A minibinder against a bacterial DNA repair methyltransferase

The starting design was an 81-residue minibinder that lay with its second and third helices against a bacterial methylated-DNA--[protein]-cysteine S-methyltransferase.

Target sequence: MNLDFEEIFINLEFLTILVIYDRKKELIERVKILNKEVEEETSNSFVKEIVIDVFYGRKELDLKMLNLSYLTDFQRKVLIKTKNIPRGKVSTYKKLSEKVGVREGARAVGNVMKFNPFPILIPCHRVIKSNREIGEYGGGKTLKRKLLIFEGVGFENKWKVLNEYVV

Starting design: MKKHRKEFAEILLEKALELRENGATLDEVLEAIDEKFFELVEENGVDPDDGFEFMNDIRYYIYLIFENGLDGVDDLRRYFA

This is the structural model for those sequences.
Amino acid sequence: MNLDFEEIFINLEFLTILVIYDRKKELIERVKILNKEVEEETSNSFVKEIVIDVFYGRKELDLKMLNLSYLTDFQRKVLIKTKNIPRGKVSTYKKLSEKVGVREGARAVGNVMKFNPFPILIPCHRVIKSNREIGEYGGGKTLKRKLLIFEGVGFENKWKVLNEYVV
Amino acid sequence: MKKHRKEFAEILLEKALELRENGATLDEVLEAIDEKFFELVEENGVDPDDGFEFMNDIRYYIYLIFENGLDGVDDLRRYFA
């Protein structure tokens, strides 16, 4: 990482994230979900406040804040479409692949979700299987369920989202 | 993945530099190193999920090489040393 990068540690309601921010370019370079709460959170900053507001649904992410330049065109297209899934709703890998114009591309979209360098800010947790089961998540299946419930998504059972939340 | 970090980074860098020298675009290089990464993890019995952060770093340094030229090669090698 270059020397102008700032590491911003944020303890959220039920997860901790690290935001890597380039002060010169004014771009978020990466978000990482951490396994442990940090003892010393970064003090408040403009970027931290925006990230917290996005997590709590008080603001929508401005894509211009993210450095998307080190992603492939396909990854970029998929992540941009993922951002458009509203808080409190979900979509499927299949529907998302159709929106980016890739027939039978659900597996490729799934790989993009695994590679998402901006979890939380680009809400890959809102992408589920066509049978409405939530599937895997980089931060674990339990965290994916917690995120969806936190956002107001209703479940038919432990791992299956009610059809009315699928868009 | 930890024990393969330096080896994989060098292999991916060499592939990226070869493609760039032959006129490949950044997007073509990024797709090629993604494919190579999946080959490397399969051949070495590594869970690809353990390499996603590694690959995000690799893609970032390759992007810097395209932006700033070959000075970025030393930066990549230092980061993955």

On binder helix 2, Asp27, Leu30 and Glu31 followed the target from Tyr70 to Asp73. Binder Phe38 joined Phe52, Met55 and Arg59 of helix 3 around target Phe115, while binder Tyr60 and Tyr63 met target Tyr70. The binder's Asp49, Glu53 and Asp57 formed salt bridges with target Lys114, Lys32 and Arg30, respectively. All structures were computed, and every effect came from comparing predicted interfaces, not from measurement. Each candidate was made from the best design so far, called the template.

The first candidate, D57S, replaced the binder aspartate that paired with target Arg30. The variant was predicted to bind the target worse, and it could not be placed reliably. Serine is short and neutral, so loss of the charge pair was the likely cause.

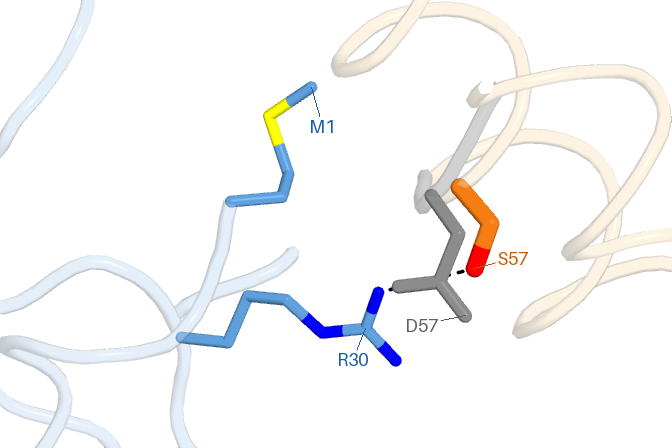
The D57S mutation near target Met1 and Arg30, with the old side chain in gray, the new one in orange and target residues in blue. The close-ups each come from a single predicted structure, whose polar contacts are dashed; the text goes by what most predictions agree on, which may be fewer bonds.

D57G removed the same partner of target Arg30, leaving no side chain. In the prediction, this variant performed worse than the template. Its position was uncertain, and the missing carboxylate was again a plausible reason, perhaps compounded by glycine's tendency to loosen a helix.

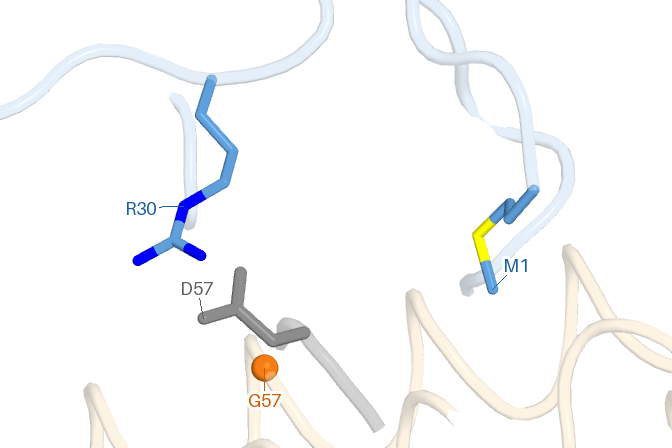
The D57G mutation with target Met1 and Arg30.

E53W put tryptophan in place of the helix 3 glutamate that bridged to target Lys32. When it was introduced, the modelled complex was weaker. No dependable arrangement emerged, but a bulky neutral ring was presumably a poor substitute for an acid beside this basic strand.

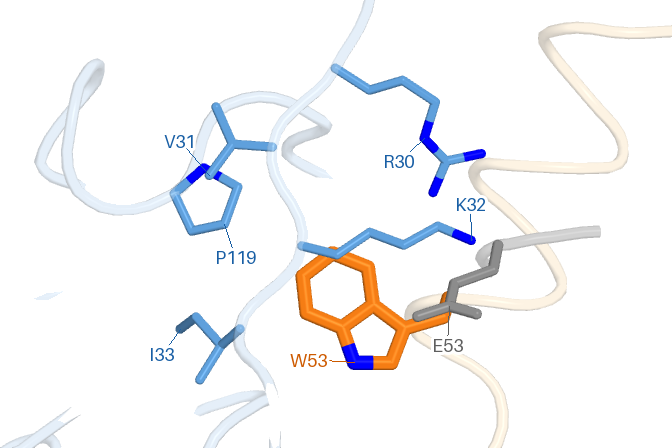
The E53W mutation near target Arg30, Lys32 and Pro119.

D27N/R59Q changed both helices. Binder Asp27 had hydrogen-bonded to the backbone of target Asp73 while lying close to its negative charge, and binder Arg59 had rested against target Phe115. The variant was predicted to be a far better binder and became the template. Asn27 kept the backbone bond and added one to the Asp73 side chain. Gln59 still touched Phe115 and now hydrogen-bonded to target Gln75 and the backbone of target Tyr70. Nearby, binder Phe38 moved from Phe115 to target Asn111, which binder Phe52 also reached, and binder Asn56 met Phe115. Relief of charge repulsion and the new hydrogen bonds may both have helped, though neither mutation was tested alone.

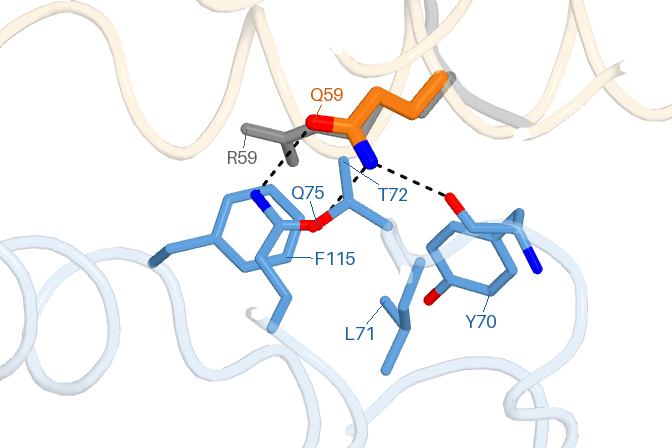
The R59Q mutation among target Tyr70, Gln75 and Phe115.

F52N exchanged the binder ring lying against target Asn111, Lys114 and Phe115 for a small amide. It worsened predicted binding greatly and left no trustworthy placement. Asparagine probably could not supply the broad nonpolar surface that suited this patch.

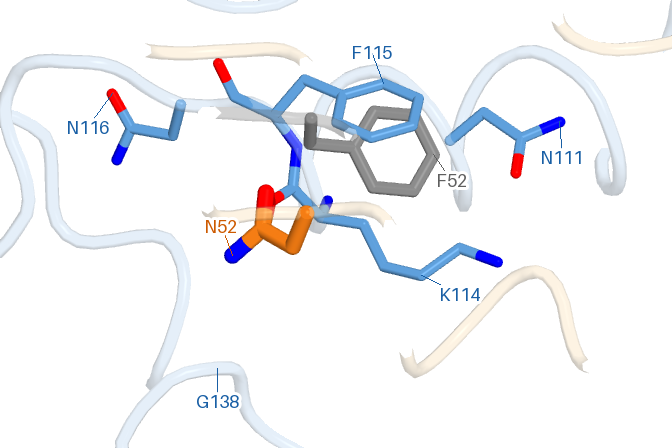
The F52N mutation beside target Asn111, Lys114 and Phe115.

D57Q offered target Arg30 a longer, neutral side chain in place of its aspartate partner. The variant was predicted to bind far worse than the template, with no well-defined fit. Together with the serine and glycine results, this suggested that the position needed a negative charge and that hydrogen bonding alone would not do.

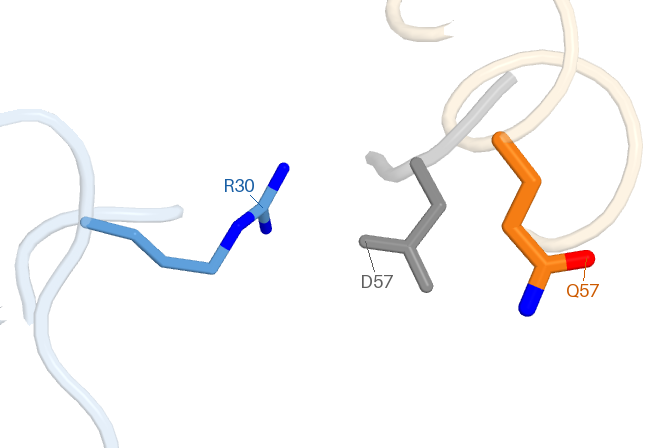
The D57Q mutation and target Arg30.

Q59K replaced the binder glutamine that engaged target Tyr70, Gln75 and Phe115. Its computed performance was on par with the template, which was retained. Lys59 kept only the hydrogen bond to Gln75. Among other shifts, binder Phe38 regained Phe115, and binder Asn56 left that ring and made a backbone hydrogen bond with target Arg30. A donor reaching Gln75 may have been enough, or the rearrangements may have offset the losses.

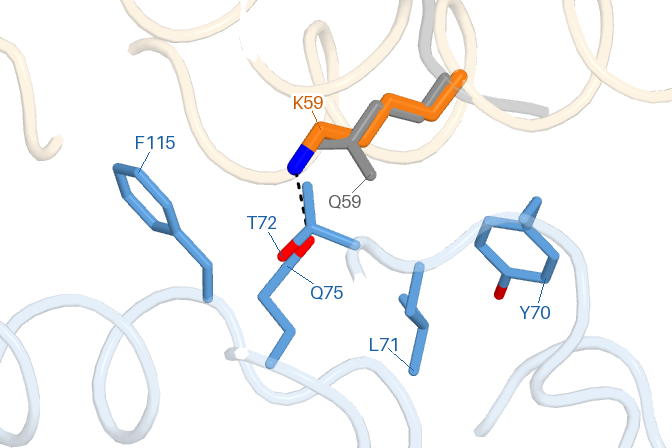
The Q59K mutation with target Tyr70, Gln75 and Phe115.

Y60F took the hydroxyl from a binder ring nestled against target Phe5, Glu29 and Tyr70. With this mutation the predicted complex was tighter, and the candidate became the template. Phe60 kept the same neighbours, while binder Leu64 reached target Leu3, binder Asn68 reached target Met1, and binder Glu53 lost its bridge to target Lys32. The site apparently needed only the ring, and shedding a hydroxyl that is costly to bury may have let the helix settle differently.

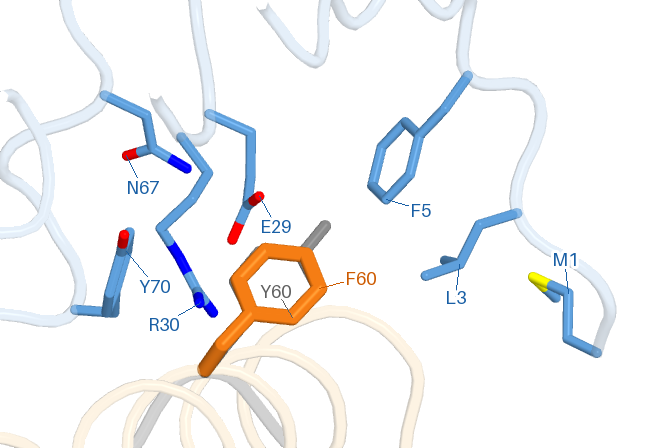
The Y60F mutation among target Phe5, Glu29 and Tyr70.

F38Y/E53W added a hydroxyl to the binder ring touching target Asn111 and replaced Glu53, which by then had no stable partner. The variant was predicted to be a far worse binder than the template, and its contacts could not be established. E53W had already been unfavorable alone, so the share due to Tyr38 remained unknown.

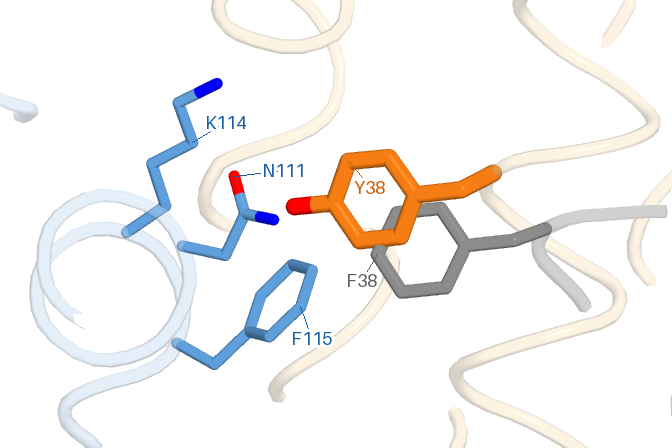
The F38Y mutation near target Asn111, Lys114 and Phe115.

D34Q lengthened and neutralized a helix 2 residue that had only grazed target Gln75. It improved predicted binding and was carried forward. Gln34 hydrogen-bonded to Gln75, probably because the extra methylene brought its amide within reach. Binder Glu31 also ceased to sit near the like charge of target Asp73, and binder Phe38 returned to target Phe115, although binder Phe52 withdrew from target Asn111 and Lys114.

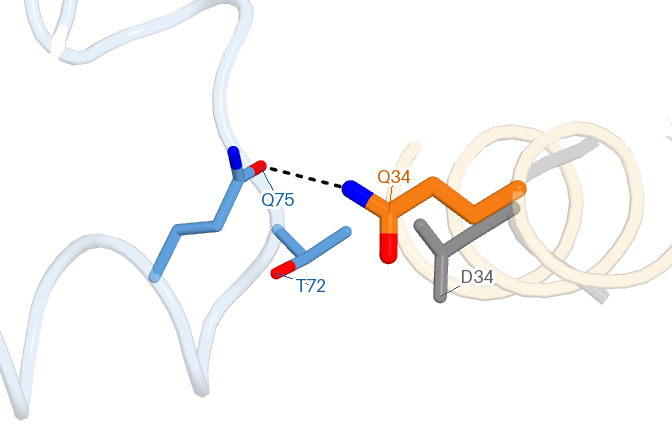
The D34Q mutation beside target Thr72 and Gln75.

Q34R/Y63L altered that new partner of Gln75 along with binder Tyr63, which hydrogen-bonded to target Lys25 and lay over target Ser69 and Tyr70. The variant was expected to bind far worse, and the model found no convincing seat for it. Arginine may have fitted poorly, or leucine may have failed to replace the ring and its hydroxyl; the effects could not be separated.

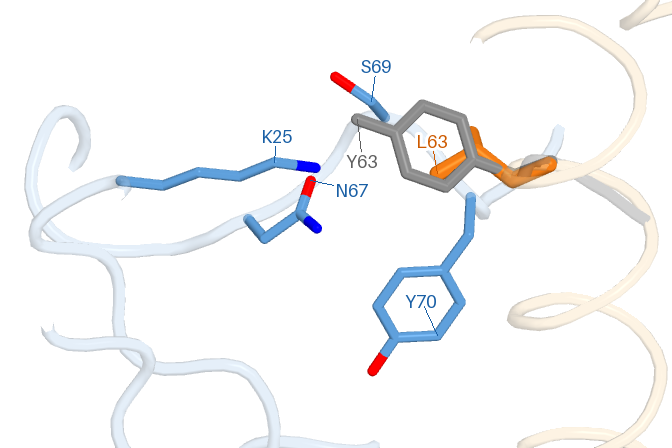
The Y63L mutation, overlaid on the template's pose, with target Lys25, Ser69 and Tyr70.

L30F enlarged the binder leucine in contact with target Tyr70 and Leu71. In the model it performed far worse than the template. Phe30 kept those contacts and extended to target Thr72, but binder Glu31 lost Thr72 and binder Asn27 lost its bond to the side chain of target Asp73. The larger ring seemed to gain its surface by displacing useful neighbours.

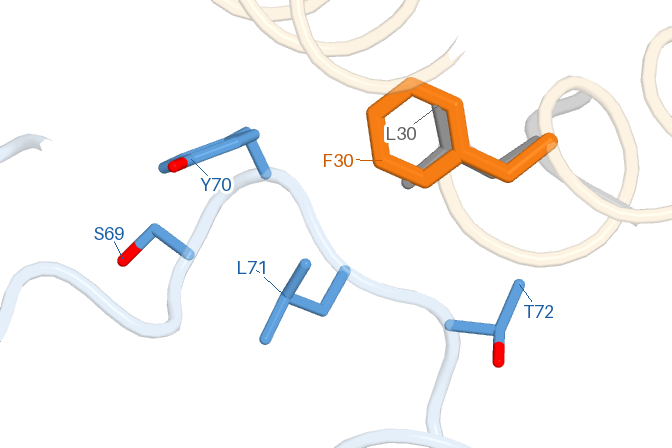
The L30F mutation against target Tyr70, Leu71 and Thr72.

D49P/Y63F removed the binder acid paired with target Lys114 and the binder hydroxyl bonded to target Lys25. When both mutations were introduced, the computed complex was weaker. Pro49 made no lasting contact, Phe63 stayed on target Ser69 and Tyr70 without the hydrogen bond, and binder Asn27 again lost its side-chain bond to target Asp73. New packing by binder Phe38, Phe52 and Asn56 apparently did not repay these polar losses, though neither mutation could be blamed individually.

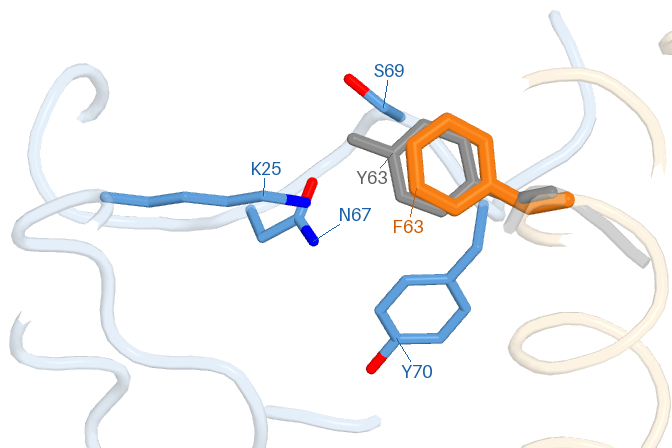
The Y63F mutation near target Lys25, Ser69 and Tyr70.

E53K reversed the charge of a binder residue that now merely brushed target Arg30 and Lys32. The variant was predicted to be a worse binder than the template. Lys53 found no steady partner, so direct contacts explained little. An acid here may have attracted the basic strand from a distance, a benefit that tryptophan would remove and lysine would reverse.

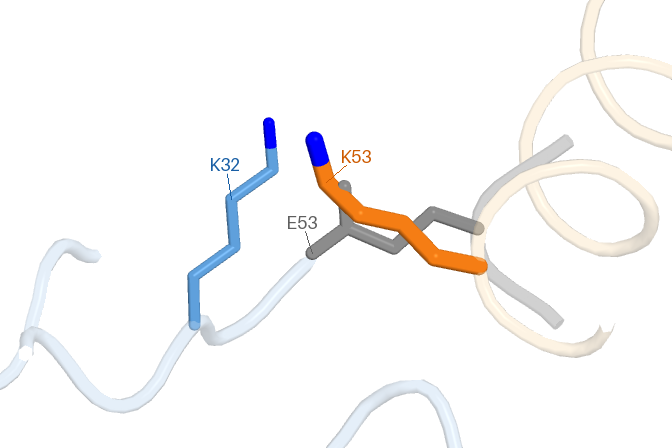
The E53K mutation and target Lys32.

F38P placed proline in helix 2, where the binder's phenylalanine had leaned on target Phe115. It sharply worsened predicted binding. Pro38 did not engage the target, and binder Asp49 lost its packing against target Lys114, although binder Phe52 reached that lysine and binder Glu53 bridged to target Arg30. Both the missing ring and proline's disruption of helical hydrogen bonding could have contributed.

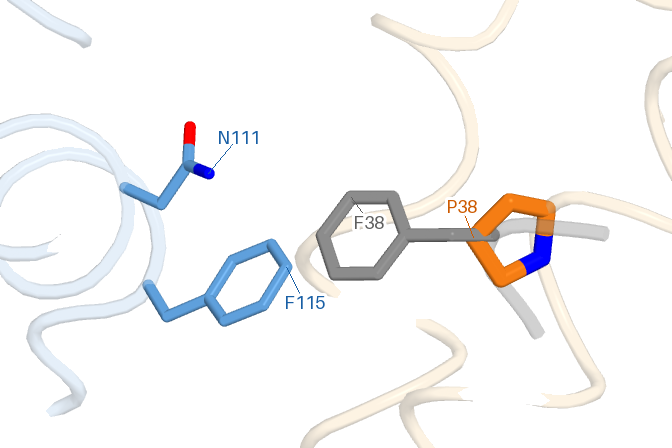
The F38P mutation beside target Asn111 and Phe115.

Q59A/E67Y replaced the binder glutamine bonded to target Gln75 and the Tyr70 backbone, along with a glutamate that formed a salt bridge with target Lys25. The variant was predicted to bind far worse. Ala59 scarcely reached Tyr70, Tyr67 made no persistent contact, and binder Asn27 lost its side-chain bond to target Asp73. The combined loss of polar contacts was the probable cause.

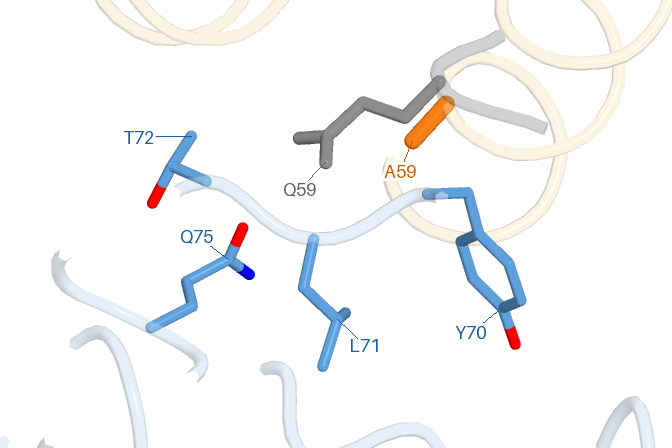
The Q59A mutation with target Tyr70, Thr72 and Gln75.

The best design overall carried D27N/D34Q/R59Q/Y60F. It was predicted to bind far better than the starting design, and its interface was modelled with confidence.

Final design: MKKHRKEFAEILLEKALELRENGATLNEVLEAIQEKFFELVEENGVDPDDGFEFMNDIQFYIYLIFENGLDGVDDLRRYFA

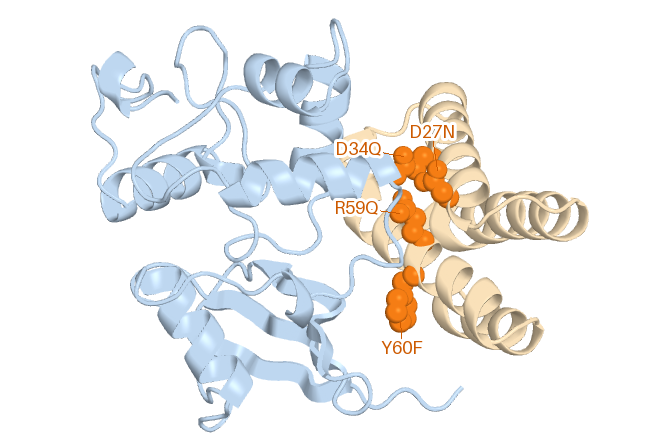
The whole final complex, with the target in pale blue, the binder in pale orange and the side chains that differ from the start as orange spheres.

The predictions favored a binder that met the target's Tyr70 to Gln75 stretch with neutral amides: Asn27 at target Asp73, and Gln34 and Gln59 at target Gln75, with lysine an even trade at position 59. They favored nonpolar residues of the proper size, namely Leu30 against target Tyr70 and Leu71, Phe38 and Phe52 on target Phe115, and Phe60 by target Phe5 and Tyr70. The target's basic residues were best served by acids, most clearly binder Asp57 at target Arg30, with Glu53 nearby. Paired mutations also suggested keeping binder Asp49 for target Lys114, and binder Tyr63 and Glu67 for target Lys25. The changes to avoid in the binder were neutralizing position 57, putting a large ring or a positive charge at 53, enlarging 30, and trading the rings at 38 and 52 for proline and a small polar residue, respectively.